Biochemist: Which surface does the binder cover on this target, a putative pre-16S rRNA nuclease from Eubacteriales?

The target sequence is: MKIAGLDVGQARIGIAISDEMEILASSVESYHCKGDIETDARAVSEKLIELGAQKIVIGLPKNMNGTEGPAAEKCRAFGEMLGKFLDIEQVYSDERLTTVQAQRTLIGANVSRKKRKNVVDKLAAQLILQNYLDAQGVMR

The starting binder, a 67-residue minibinder, is: SERQRRLARRALREAKARGFRPEEKTMLLVVVEVGEQSPEGKAEFVRRAEGISPAFAALVRELLEEQ

Predicted starting complex, target first:
Amino acid sequence: MKIAGLDVGQARIGIAISDEMEILASSVESYHCKGDIETDARAVSEKLIELGAQKIVIGLPKNMNGTEGPAAEKCRAFGEMLGKFLDIEQVYSDERLTTVQAQRTLIGANVSRKKRKNVVDKLAAQLILQNYLDAQGVMR
Amino acid sequence: SERQRRLARRALREAKARGFRPEEKTMLLVVVEVGEQSPEGKAEFVRRAEGISPAFAALVRELLEEQ
């Protein structure tokens, strides 16, 4: 089945899609938020229908101690609104380690702070989805 | 860009075939998305990859050259 990955940010929502074999995640695009959760969820649901998504993996930015803060609450609220427009399975995946690893790699290569943010923003949804696909394949 | 997406897909397919770890896949995607780099930045990516394995470093070098 095709599985979508979402990175719910304040100004943008990153979208990634898997192949039918659930092996590889590809970045699709970013949706530019209008600022109204219902409008944004409707637009994203239309894109997910167009892509043929049958499952959604939503990145969940937990605090370092494993608890959920305002950012995680925003992601959950978006997922709930999305469910009003699209009746497919949703799962949440902790995104802390994937984005931290990307940042460490970029810092180690002396990439500027501005470029690091741009790169991470473009990759976030793809990394979330790819990590999910890898875990599913390894777990039998 | 479409070229970067194709490079990323190829890199992930090779990483899957060779059994590279999630951290290695993350580094490959970072290399592809960063795009054009200074010689110093390229050298640092290669040096970090060489600390992992020669096979991984070879793939990283190939991706950096195709930018």
């Amino acid at each position: 089945m095709k599985i979508a990955g979402l990175d719910v940010g304040q100004a943008r929502i990153g979208i990634a899609i898997s192949d039918e074999m659930e092996i590889l995640a590809s970045s699709v695009e970013s949706y530019h938020c209008k600022g109204d959760i219902e409008t944004d969820a409707r637009a994203v649901s239309e894109k997910l229908i167009e892509l043929g998504a049958q499952k959604i993996v939503i990145g969940l930015p937990k605090n370092m101690n494993g608890t959920e803060g305002p950012a995680a609450e925003k992601c959950r609220a978006f997922g709930e609104m999305l469910g009003k427009f699209l009746d497919i399975e949703q799962v949440y995946s902790d995104e802390r380690l994937t984005t931290v690893q990307a940042q460490r790699t970029l810092i180690g290569a002396n990439v500027s702070r501005k470029k690091r943010k741009n790169v991470v923003d473009k990759l976030a949804a793809q990394l979330i989805l790819q990590n999910y696909l890898d875990a599913q394949g390894v777990m039998r | 860009s479409e070229r970067q997406r194709r490079l990323a897909r190829r890199a992930l397919r090779e990483a899957k075939a060779r059994g590279f770890r999630p951290e290695e896949k993350t580094m490959l995607l970072v290399v592809v998305e960063v795009g054009e780099q200074s010689p110093e930045g390229k050298a640092e990516f290669v040096r970090r990859a060489e600390g992992i394995s020669p096979a991984f470093a070879a793939l990283v070098r190939e991706l950096l050259e195709e930018q």

Structural biologist: A mostly helical face. The binder's second helix lies across target A102, T105, L106, V119, L123 and L127, with K115, K122 and D134 at the rim. Its first helix reaches target I23 and L24, and its third meets G108 and A109. All structures and binding effects here are predicted, not measured.

Biochemist: Each round tests binder replacements against the best design so far. Are R5W and L12I together likely to gain or lose affinity?

Structural biologist: Likely to lose it. In the first helix, R5 only grazes target S27, and L12 grazes L24, A25, Q126 and Q130. The variant has no reliable pose, and such light contacts don't explain why.

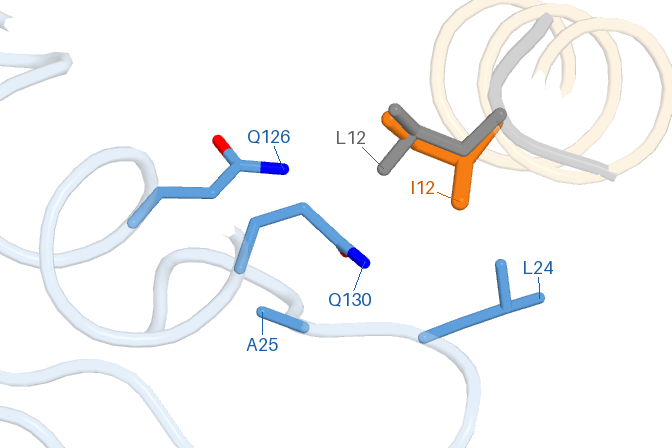
L12I, overlaid on the earlier pose near target L24, A25, Q126 and Q130, with the old side chain gray, the new one orange and target residues blue. Here and below, any dashes link polar atoms that lie close in one sampled model; some don't hold up in repeat predictions, and the text doesn't count them.

Biochemist: Is binding preserved with M27G and E33K?

Structural biologist: No, predicted binding falls sharply, with no dependable pose. M27 brushes target T105, while E33 lies against V119 and L123 and forms a salt bridge with K122. Lysine could repel K122, and glycine could loosen the second helix.

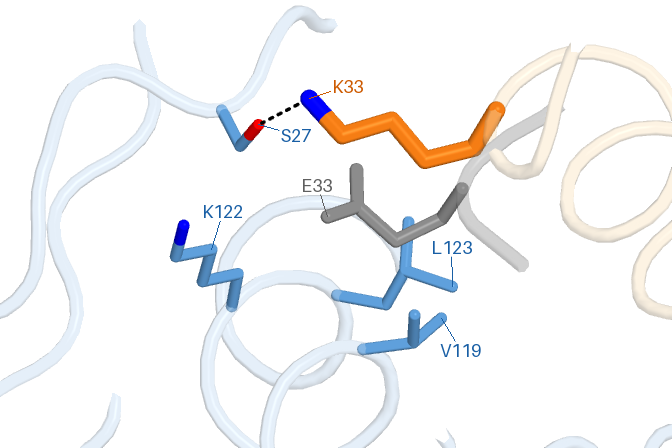
E33K with target S27, V119, K122 and L123.

Biochemist: Are L12F and E44H predicted to be an improvement?

Structural biologist: No, a step backward. L12 is peripheral, and E44, in the third helix, rests on target G108 and A109. The new rings may fit poorly, but the pose is too uncertain to tell.

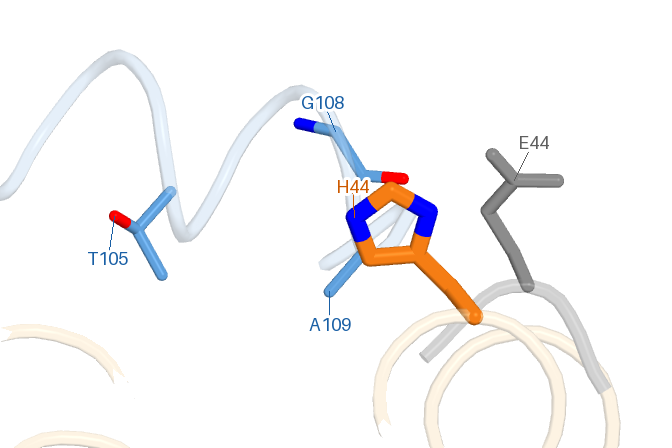
E44H with target T105, G108 and A109.

Biochemist: Do L29F and F45Y damage the interface?

Structural biologist: Yes, binding likely suffers badly, and no convincing pose emerges. L29 sits against target L123 and Q126, and F45 against T105 and A109. Both replacements enlarge side chains already in contact, which may crowd the interface.

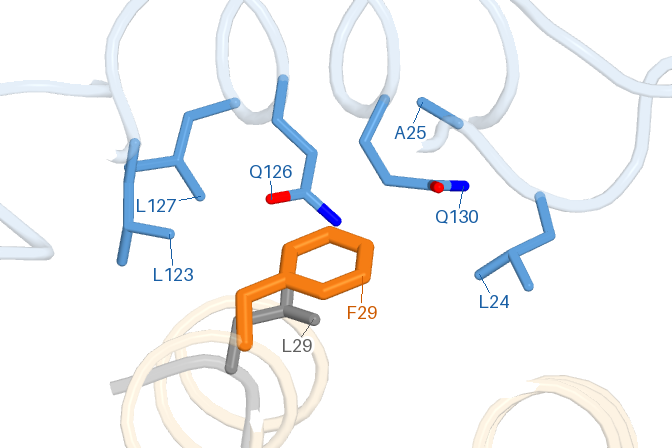
L29F with target L24, A25, L123, Q126, L127 and Q130.

Biochemist: Is L29F alone likely to gain or lose affinity?

Structural biologist: Likely to lose it, though less severely. The pose is again uncertain, so the ring seems ill suited to leucine's place beside target L123. The comparison suggests that F45Y's hydroxyl adds its own cost.

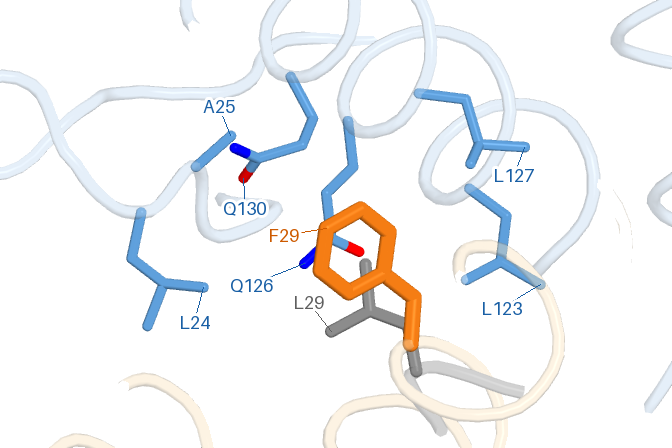
L29F alone with target L24, A25, L123, Q126, L127 and Q130.

Biochemist: Is binding preserved with E33A and G41A?

Structural biologist: Yes, essentially preserved in the prediction. A33 keeps target L123 but gives up V119 and the K122 salt bridge. A41, in the third helix, skims target A109 as glycine does. The bridge looks dispensable, unless A41 compensates. The starting design stays.

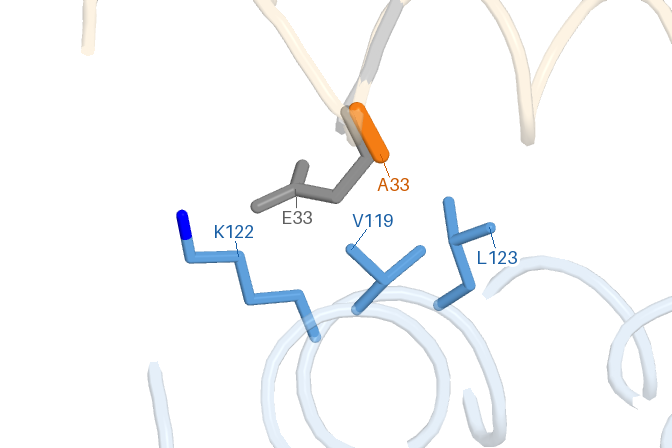
E33A with target V119, K122 and L123.

Biochemist: Are E23Q and G41T predicted to improve on it?

Structural biologist: Yes, and this becomes the best design so far. Q23 sheds a charge and, like glutamate, brushes target Q101. T41 lightly touches target V111 as well as A109. These small contact changes don't reveal which replacement helps.

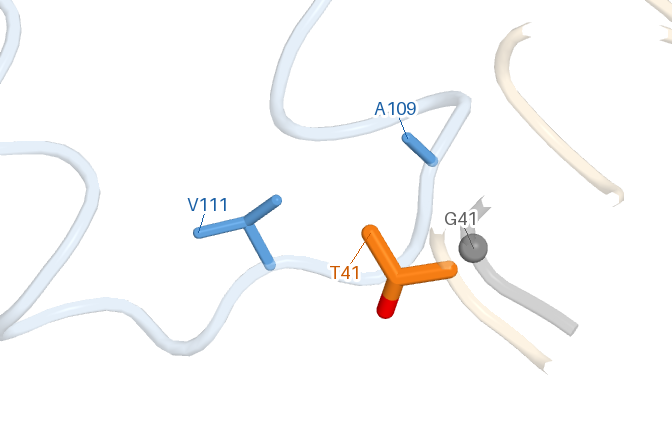
G41T with target A109 and V111.

Biochemist: Does R48Q damage the interface?

Structural biologist: No, it likely benefits binding, and it carries forward. R48, in the third helix, leans on target G108. Q48 instead rests on T105 and hydrogen-bonds to its backbone. The shorter, neutral amide seems well matched to the end of this target helix.

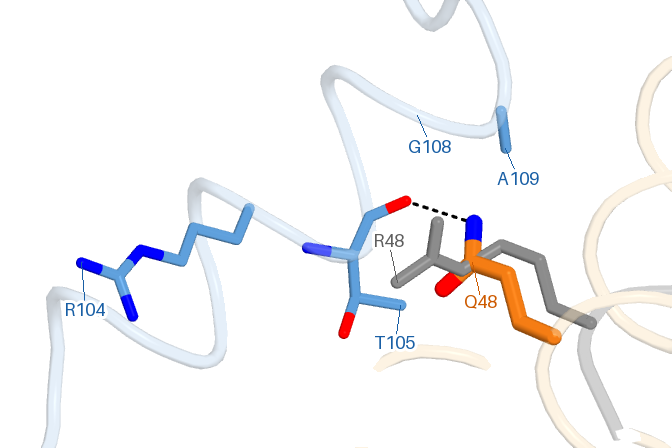
R48Q with target R104, T105, G108 and A109.

Biochemist: Are K25R and T41L likely to gain or lose affinity?

Structural biologist: Likely to lose it. R25 keeps lysine's salt bridge with target D134. In the best design so far, T41 hydrogen-bonds to the backbone of target A109, whereas leucine, lacking a hydroxyl, only brushes A109 and V111. Binder E33 also loses its bridge to K122, and binder V34 its backbone hydrogen bond to K115. Those losses may explain the decline.

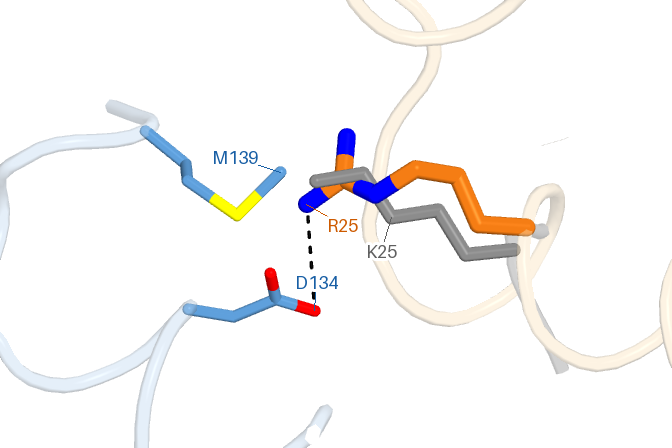
K25R with target D134 and M139.

Biochemist: Is binding preserved with V30I and F45R?

Structural biologist: No, it's expected to drop steeply, and the pose is unreliable. V30 nestles against target A102, T105 and L106, where isoleucine may be too large. Arginine puts a charge where F45's ring covers target T105 and A109. Either could be responsible.

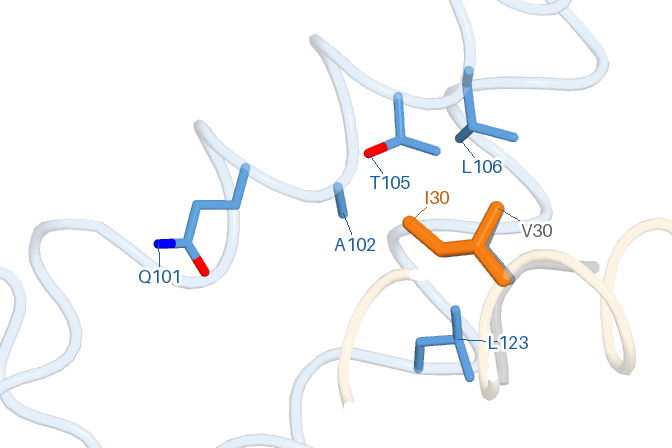
V30I with target Q101, A102, T105, L106 and L123.

Biochemist: Are M27F and T41G predicted to be an improvement?

Structural biologist: No, a step backward. F27 contacts target T105, as M27 now does. G41 loses threonine's hydrogen bond to target A109 and makes no lasting contact. Binder Q48 gains packing and a backbone hydrogen bond at target G108, apparently without making up the difference.

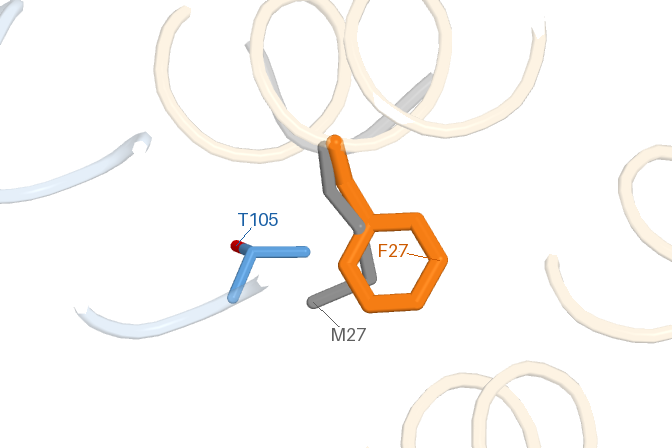
M27F with target T105.

Biochemist: Does V30F damage the interface?

Structural biologist: Yes, binding likely suffers severely, with no trustworthy pose. This replacement comes alone, so I infer that valine's space against target A102, T105 and L106 is too tight for a ring.

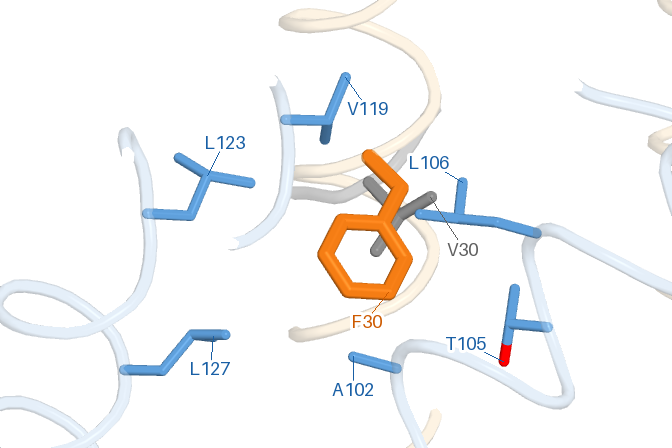
V30F with target A102, T105, L106, V119, L123 and L127.

Biochemist: Are L29V and E33S likely to gain or lose affinity?

Structural biologist: Likely to lose a great deal. V29 leaves target L123 for Q126, L127 and Q130. S33 keeps L123 and hydrogen-bonds to Q126, but loses V119 and K122. Binder Q23 also slips off target Q101. Since alanine seems tolerated at 33, I suspect the shorter side chain at 29, though serine's weaker helix preference could contribute.

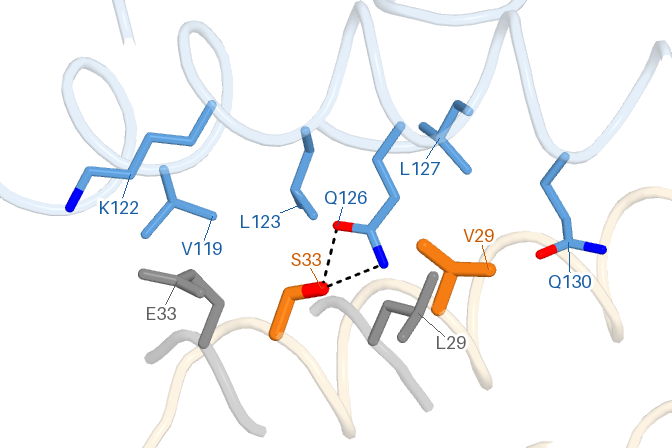
L29V and E33S with target V119, K122, L123, Q126, L127 and Q130.

Biochemist: Is binding preserved with V34S and E44K?

Structural biologist: Preserved and improved, the prediction says, so both are kept. S34, at the second helix's end, loses valine's contact with target V119 but retains the backbone hydrogen bond to K115. K44 extends glutamate's contact with target A109 to N110. Binder E36 gains a salt bridge with K115, and binder Q48 contacts G108. These gains may outweigh the loss of binder R13's contact with L24 and binder T41's hydrogen bond, but neither replacement can be credited alone.

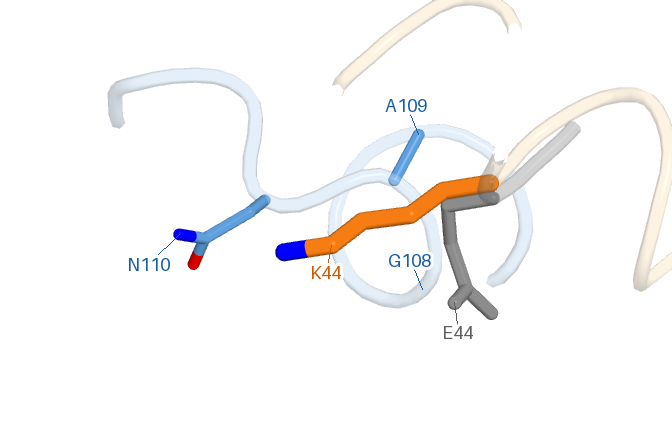
E44K with target G108, A109 and N110.

Biochemist: Are Q23D and T26Q predicted to be an improvement?

Structural biologist: No, a setback. The shorter D23 lets go of target Q101. T26 fits against target Q101, A102 and L127, while Q26 keeps only L127. Binder K25, L29 and E33 lose packing too, despite new contacts with target T105, V111 and K122. Compact threonine may seat the second helix better.

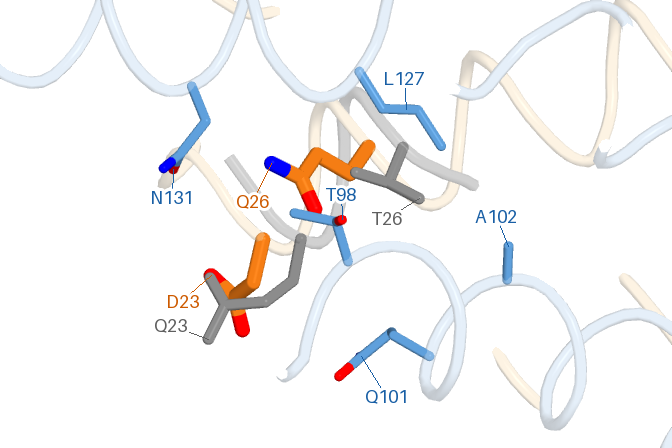
T26Q and Q23D with target T98, Q101, A102, L127 and N131.

Biochemist: Does R9E damage the interface?

Structural biologist: No, binding likely holds, and the best design so far stays. In the first helix, R9 skims target L24 and S26, and E9 only L24. Charge seems to matter little at this edge.

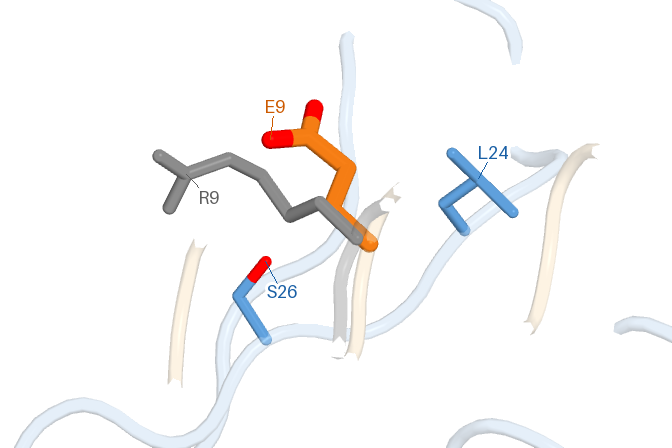
R9E with target L24 and S26.

Biochemist: Are V30I and K44R likely to gain or lose affinity?

Structural biologist: Likely to lose it heavily. I30 still meets target A102, T105 and L106, and R44 still meets A109 and N110. Binder M27 gains contact with T105, while binder E36 loses its bridge to K115. That hardly explains so large a fall. Every variant enlarging V30 fares very poorly, so I suspect crowding, though V30I is never isolated.

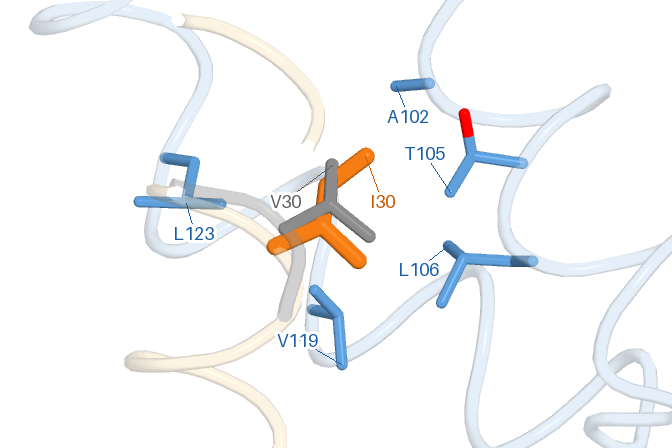
V30I with target A102, T105, L106, V119 and L123.

Biochemist: Which design is best overall?

Structural biologist: The one carrying E23Q, V34S, G41T, E44K and R48Q. It has a confident modelled interface and is predicted to bind far better than the start.

Its sequence is: SERQRRLARRALREAKARGFRPQEKTMLLVVVESGEQSPETKAKFVRQAEGISPAFAALVRELLEEQ

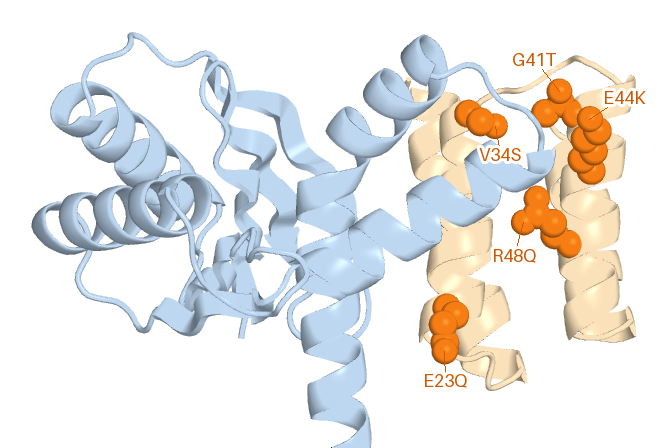
The final complex, with the target pale blue, the binder pale orange and side chains differing from the start as orange spheres.

Biochemist: What does this target want from a binder?

Structural biologist: The predictions favor a closely fitted, largely nonpolar center: compact T26 and V30 against target A102, leucine at 29 against L123 and L127, and phenylalanine at 45 over T105 and A109.

Around it they favor polar side chains, most clearly glutamine at 48, bonding to the backbone of target T105. Binder Q23, S34, T41 and K44 are supported only in pairs. Binder K25, E33 and E36 complement target D134, K122 and K115, although the bridge from 33 may be optional.

They disfavor added bulk at binder positions 29 and 30. On evidence from paired replacements, they also caution against shortening 29, lengthening 26, putting positive charge at 33, or giving 45 a hydroxyl or a charge.